The target is an ABM domain-containing protein from the Terrabacteria group.

Target sequence: MIEFIWEVVVKKDGRGQFELAFGPGGAWSKLFAKCPGFRGTTLLRGTRDLQRYLVIDVWDSEGQREQSLAELETEYEKLQAALGAWTESIVELGVYRVLAEGTVRSRSFTQRSEKRAPPRRIR

Starting binder sequence: NVEIAKKIMKKLRKRFKKLLKQLKKLNPKERTKALKAFLRLLAYALDVIRDFAEENEDDDDDDVEELEDYLDEIFEMASETWELLMENEKEQQ

Predicted structure:
């Protein structure tokens, strides 16, 4: 898997719009959902700089991403224009191959993106 | 305090769901403007809830989980709103 990592500084009054667009079921994920190589997006916000975000797009390969972007060019440009309204800067930090994932304590049994069971929320 | 915030969020959740249902009844041109405004309203609510959760992150785990549930519902409504906007654009001729 390949990760494309972006650092985004979002305008203070654009944070909610940005988070909705790049969050679960947002416009970014919906644009790429039909693309066979797209795995998803991880959205991170800084704990000390609340206007600074990391966007991590996960793809099977660089080639699949390039082909998908070419096919979706018009829709991609519309989202890029909307981003301009909410952001101060967008910087590509790099493209990385995932070699391994190590966890000390599992978190996989329940994720916020998974449908919740009945309303018992005791932990 | 957290109990007052929970009551406000429950009322807002009900009002947001009702408003989204009413927006679906508008004609396509009026609906597009209203759906975009609704996204801005959801964005504002998201900002308020996240800021509140961050100020109270050391509070009881049940309170934090309830705030996260409201965030999930905001994202679900936003997802539905994006779907409707995409449908409207396809129906324009």
């Amino acid at each position: 898997m390949i990760e494309f990592i972006w650092e985004v500084v979002v305008k203070k009054d654009g944070r909610g719009q940005f988070e909705l667009a790049f969050g679960p079921g947002g416009a970014w994920s919906k644009l790429f959902a039909k693309c066979p190589g797209f795995r998803g997006t991880t959205l991170l916000r800084g704990t000390r700089d609340l206007q600074r975000y990391l966007v991590i797009d996960v793809w099977d390969s660089e080639g699949q991403r390039e082909q998908s972007l070419a096919e979706l060019e018009t829709e991609y440009e519309k989202l890029q224009a909307a981003l301009g309204a909410w952001t101060e800067s967008i910087v590509e930090l790099g493209v990385y191959r995932v070699l391994a994932e190590g966890t000390v304590r599992s978190r996989s049994f329940t994720q916020r993106s998974e449908k919740r069971a009945p309303p018992r929320r005791i932990r | 305090n957290v109990e007052i915030a929970k009551k406000i969020m429950k009322k807002l959740r009900k009002r947001f769901k009702k408003l989204l249902k009413q927006l679906k009844k508008l004609n396509p041109k009026e609906r597009t403007k209203a759906l975009k405004a609704f996204l801005r309203l959801l964005a504002y609510a998201l900002d308020v809830i996240r800021d509140f959760a961050e100020e109270n992150e050391d509070d009881d785990d049940d309170d934090v989980e309830e705030l996260e549930d409201y965030l999930d519902e905001i994202f679900e409504m936003a997802s539905e709103t994006w779907e409707l906007l995409m449908e409207n654009e396809k129906e324009q001729q």

All structures and binding changes described here are computed predictions, not laboratory measurements.

## Candidate 1: A43G

The binder's Ala43, in helix 2, rests against the target's Gly16 and Gln17. The replacement A43G is predicted to be neutral, so the starting design remains the running best. Glycine only grazes the target, while the binder's Arg40 and Asp51 gain contacts with target Gln17 and Arg45, respectively. The alanine methyl group appears dispensable.

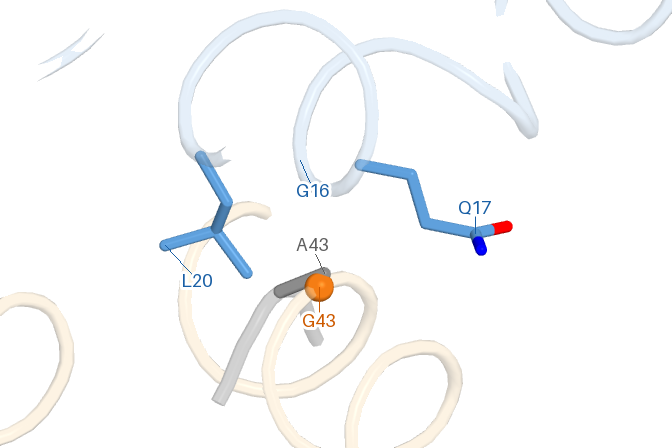
A43G beside target Gly16, Gln17 and Leu20, with the old side chain in gray, the new residue in orange and target residues in blue. The close-ups each come from a single predicted structure, whose polar contacts are dashed; the text counts only contacts that most of the models share.

## Candidate 2: A43G, D47N, E54D, E66A

Here A43G returns with three other replacements. The binder's Asp47 hydrogen-bonds to the backbone of target Gly16, its Glu54 forms a salt bridge with target Arg45, and its Glu66 has no steady contact. Predicted binding is improved, and all four replacements enter the running best.

Asp54 keeps the salt bridge, Asn47 lightly touches the target around Gly16, and binder Leu39 and Arg40 gain backbone hydrogen bonds to target Gln17. Helix 2 may sit more snugly, though no single replacement can be credited.

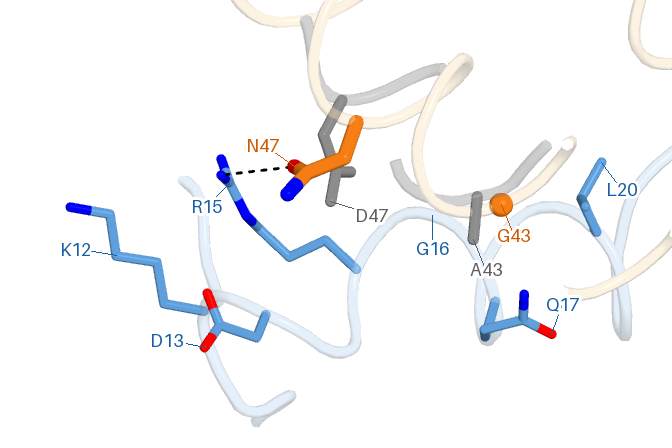
D47N and A43G near target Lys12, Asp13, Arg15, Gly16, Gln17 and Leu20.

## Candidate 3: L39Y, L46G, D51N, E68K

In the binder, Leu39 makes a backbone hydrogen bond to target Gln17, Leu46 covers target Gly16, Glu19 and Leu20, Asp51 pairs with target Arg15, and Glu68 has no regular partner. Together, their replacements are predicted to be deleterious.

The binder shifts. Tyr39 meets target Gln17, Leu20 and Trp86, but Gly46 holds no steady contact and Asn51 cannot form a salt bridge. Lost packing and charge pairing probably outweigh anything the tyrosine adds.

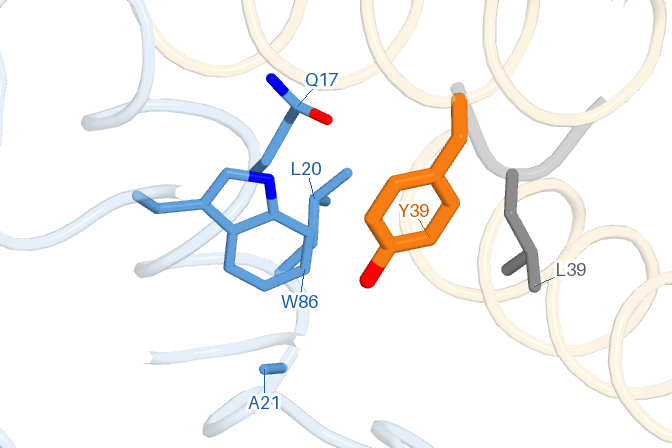
L39Y with target Gln17, Leu20, Ala21 and Trp86.

## Candidate 4: F75S

The binder's Phe75, in helix 3, lies across target Glu19, Leu20, Gly23 and Pro24. With F75S, predicted binding is reduced. Serine merely brushes Leu20 and Pro24, and the backbone hydrogen bonds to target Gln17 disappear. A small polar side chain seems a poor substitute for a ring on this largely nonpolar patch.

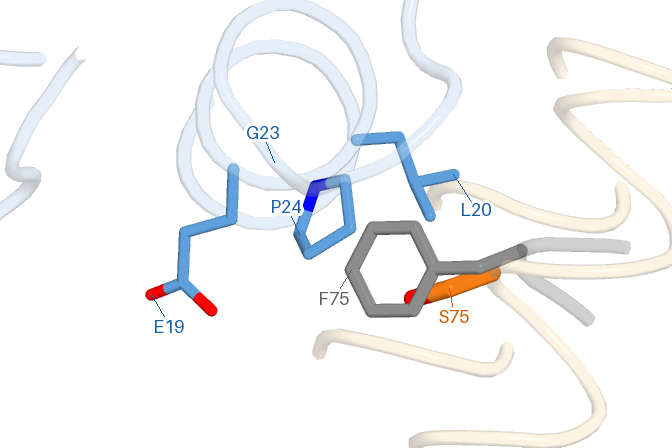
F75S opposite target Glu19, Leu20, Gly23 and Pro24.

## Candidate 5: E65D, E68N, D72L, F75T

This candidate exchanges the same ring for threonine and alters binder Glu65, Glu68 and Asp72, none of which steadily touches the target. The set is predicted to be deleterious. Thr75 retains only target Pro24, the binder moves, and the backbone bonds to target Gln17 are lost. Removal of the ring is the likeliest cause, given the result for F75S.

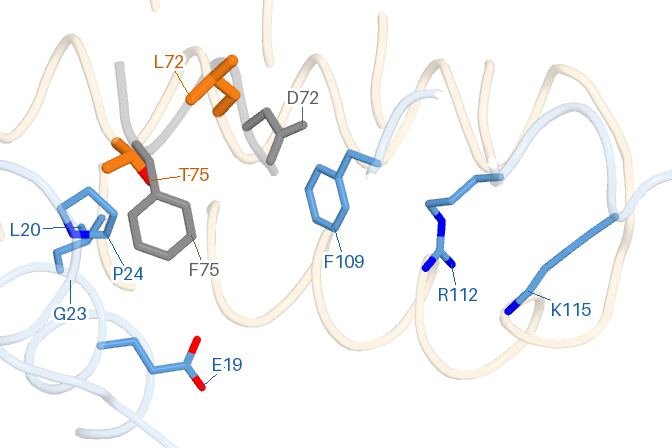
F75T and D72L with target residues including Glu19, Leu20, Gly23 and Pro24.

## Candidate 6: D54M, F75M

Methionines replace binder Asp54, the partner of target Arg45, and binder Phe75, which covers the patch around target Leu20. Predicted binding is greatly reduced. The binder cannot be placed reliably, so its new contacts are unknown. Giving up a salt bridge and a rigid ring together may weaken the hold of both helices.

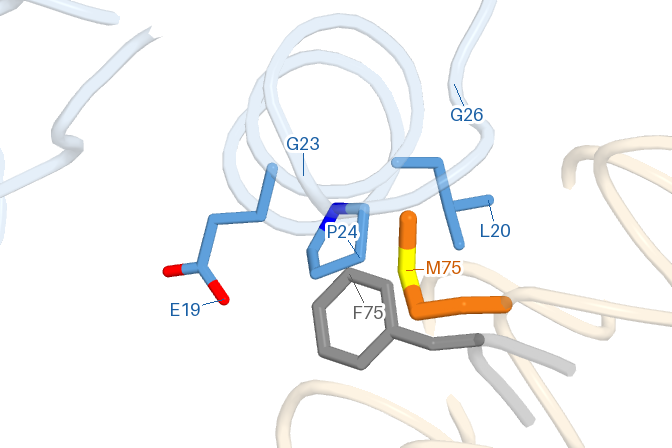
F75M with target Glu19, Leu20, Gly23, Pro24 and Gly26.

## Candidate 7: L46Y

The binder's Leu46 sits against target Gly16, Glu19 and Leu20. Its replacement by tyrosine is predicted to be strongly deleterious. Tyr46 reaches the same residues, but the binder is displaced, losing the backbone bonds to target Gln17 and the packing of its Arg50 against target Arg45. The larger ring probably fits only at the expense of neighboring contacts.

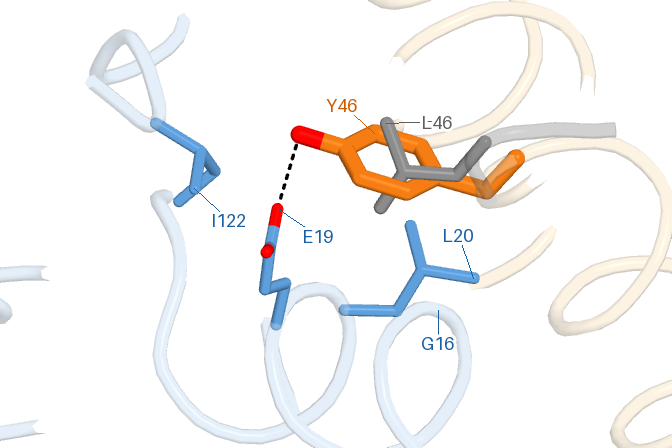
L46Y among target Gly16, Glu19, Leu20 and Ile122.

## Candidate 8: D54Q

D54Q removes the charge from binder Asp54, which pairs with target Arg45. Predicted binding is reduced. Gln54 still hydrogen-bonds to Arg45, and binder Asp51 takes up a salt bridge with it, but the binder shifts and loses contacts at target Gly16 and Gln17. An acid at position 54 may help keep helix 2 aligned.

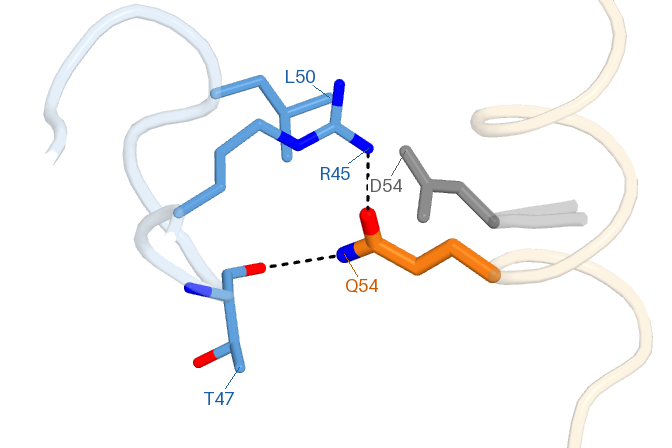
D54Q near target Arg45, Thr47 and Leu50.

## Candidate 9: N47W, R50Q, D72F, S79Q

Of these binder residues, Asn47 skims the target around Gly16, Arg50 pairs with target Glu19 and leans on target Arg45, and Asp72 has no steady contact. Ser79 rests on target Gly25 and hydrogen-bonds to target Lys30. The combination sharply reduces predicted binding. No dependable bound arrangement emerges; added bulk and lost polar contacts are both plausible causes.

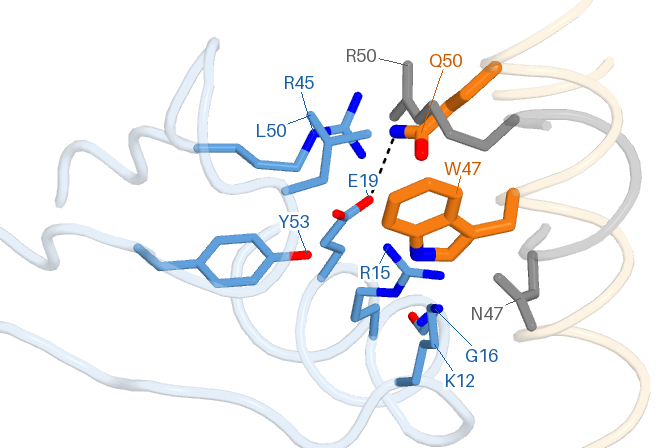
N47W and R50Q with target residues including Lys12, Arg15, Gly16, Glu19 and Arg45.

## Candidate 10: R40L, D54N, D72N, A78L

The binder's Arg40 makes a backbone hydrogen bond to target Gln17, its Asp54 pairs with target Arg45, its Asp72 lacks a partner, and its Ala78 touches target Leu20. Replacing all four is predicted to be highly deleterious. The binder's position is too uncertain to assign contacts. Neutralizing Asp54 may contribute, as may crowding at position 78.

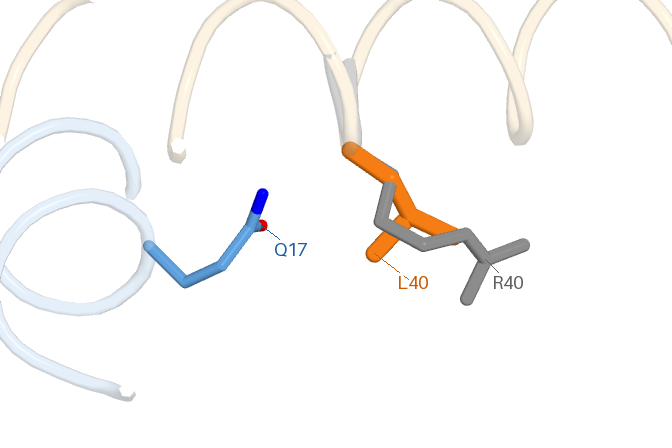
R40L beside target Gln17, with the variant superimposed on the earlier design's pose.

## Candidate 11: E65R, S79E

Binder Glu65 makes no lasting contact, whereas Ser79 touches target Gly25 and hydrogen-bonds to target Lys30. Predicted binding is much reduced by this pair. Glu79 stays against Gly25 but loses the bond to Lys30, and Arg65 finds no partner. Glutamate may be too long here: an opposite charge nearby does not ensure a salt bridge.

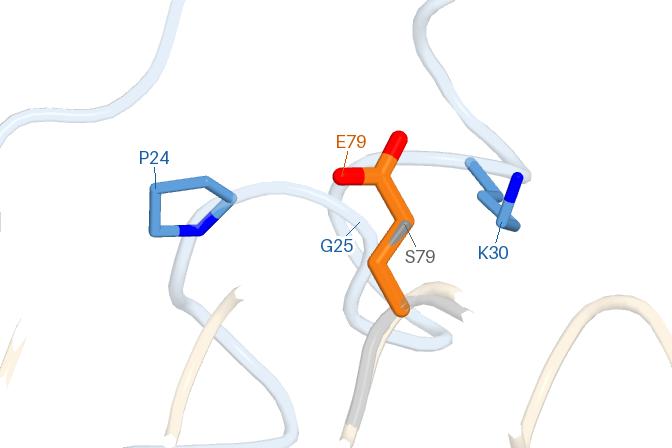
S79E near target Pro24, Gly25 and Lys30, with the old binder superimposed on the new pose.

## Candidate 12: R50Y, K90Q

The binder's Arg50 forms a salt bridge with target Glu19 while lying against the like-charged target Arg45; its Lys90 is similarly close to target Lys34. Replacing both is predicted to be severely deleterious.

Tyr50 scarcely reaches Glu19, Gln90 has no steady contact, and the shifted binder loses contacts at target Gly16 and Gln17. The salt bridge is probably worth more than any relief from repulsion.

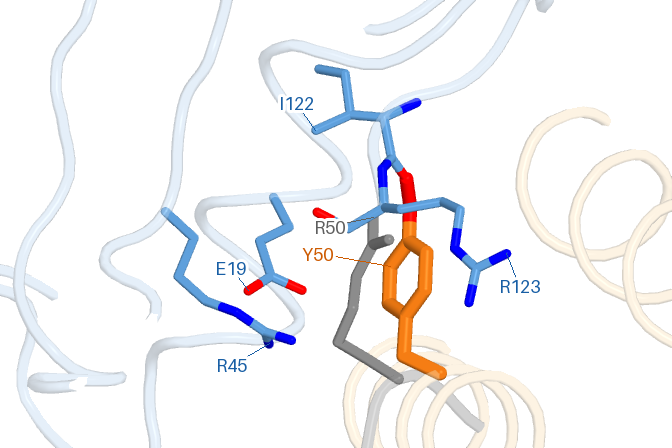
R50Y with target Glu19, Arg45, Ile122 and Arg123.

## Candidate 13: W82T, E83D

In helix 3, binder Trp82 covers target Gly26, Ala27 and Lys30, and binder Glu83 packs against that lysine and forms a salt bridge with it. W82T with E83D is predicted to be beneficial, and this candidate becomes the running best.

Thr82 retains Ala27 and Lys30, Asp83 keeps the salt bridge, and binder Met86 now reaches Ala27. Shorter side chains may let the helix settle closer, although their separate effects are unknown.

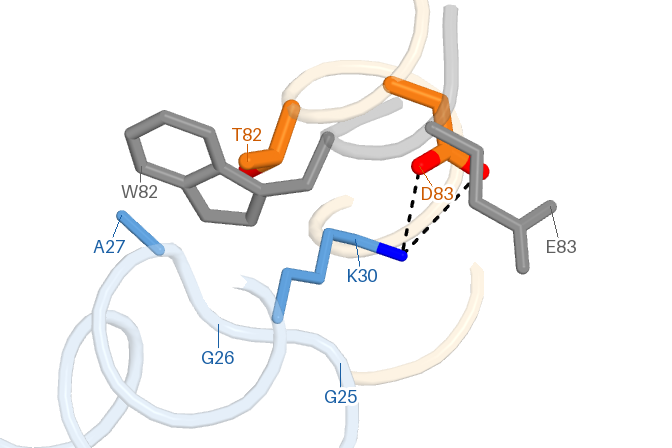
W82T and E83D facing target Gly25, Gly26, Ala27 and Lys30.

## Candidate 14: D72E, M86R

Binder Asp72 has no stable contact, while Met86 lies on target Ala27 and Lys30. With both replaced, predicted binding is greatly reduced. Arg86 keeps Lys30 but leaves Ala27 and brings positive charge near target Lys34. Distant contacts also vanish, including the salt bridge from binder Asp51 to target Arg15. Repulsion by the lysines is a likelier cause than the conservative D72E.

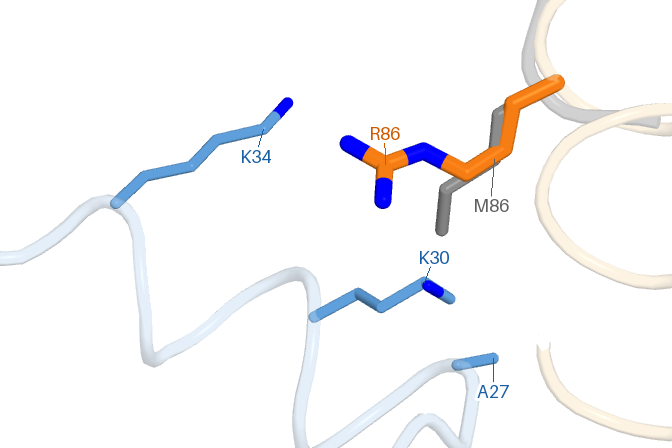
M86R beside target Ala27, Lys30 and Lys34.

## Candidate 15: R40N

In the running best, binder Arg40 now only grazes target Gln17. R40N improves predicted binding and is carried forward. Asn40 hydrogen-bonds to Gln17 through both its backbone and its side chain. A short amide, able to donate and accept hydrogen bonds, appears well matched to the glutamine.

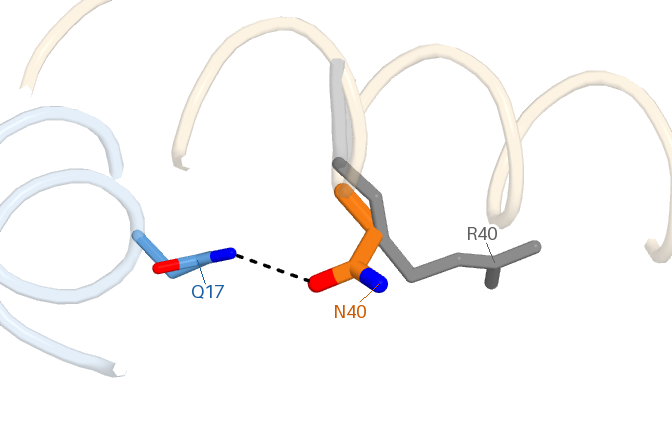
R40N next to target Gln17.

## Candidate 16: N40A

N40A removes the amide through which binder Asn40 engages target Gln17. The replacement is predicted to be deleterious. Ala40 makes only faint contact, the binder shifts, and its Asn47 loses a hydrogen bond to the backbone of target Asp13. This suggests that asparagine helps through its hydrogen bonding, and not merely by being smaller than arginine.

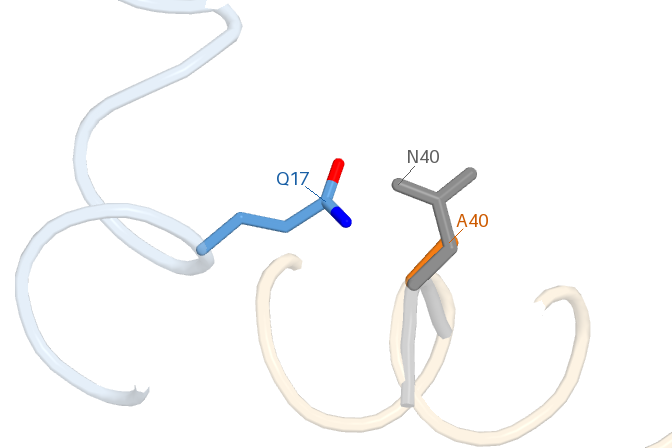
N40A next to target Gln17.

## The final design

Candidate 15 is the best overall, with predicted binding far better than that of the starting design. It carries R40N, A43G, D47N, E54D, E66A, W82T and E83D, and its interface is modelled with confidence.

Final binder sequence: NVEIAKKIMKKLRKRFKKLLKQLKKLNPKERTKALKAFLNLLGYALNVIRDFADENEDDDDDDVEALEDYLDEIFEMASETTDLLMENEKEQQ

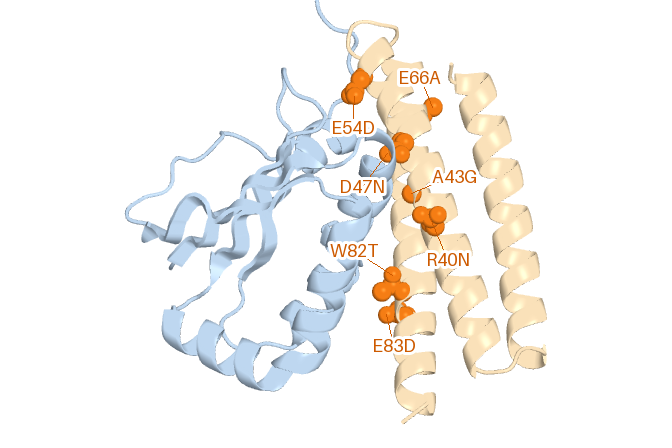
The final complex, with the target in pale blue, the binder in pale orange and side chains that differ from the start as orange spheres.

## What the target wants from a binder

The predictions favor a nonpolar center, with binder Leu46, Phe75 and Ala78 gathered around target Leu20. Position 46 appears to need moderate bulk, and position 75 a broad aromatic ring.

Along helix 2, they favor amides and complementary charges. Binder Asn40 bonds to target Gln17, and binder Asn47 to the target backbone at Asp13 and Gly16. The binder's Arg50, Asp51 and Asp54 pair with the target's Glu19, Arg15 and Arg45, respectively. Along helix 3, the preferred design surrounds target Lys30 with compact Ser79, Thr82 and Asp83 and uncharged Met86, while binder Glu89 pairs with target Lys78.

Single replacements in the binder argue against tyrosine at 46, serine at 75, glutamine at 54 and alanine at 40. Less directly, the predictions for combined replacements warn against losing Arg50, lengthening Ser79 or placing a positive charge at 86 beside the target's lysines.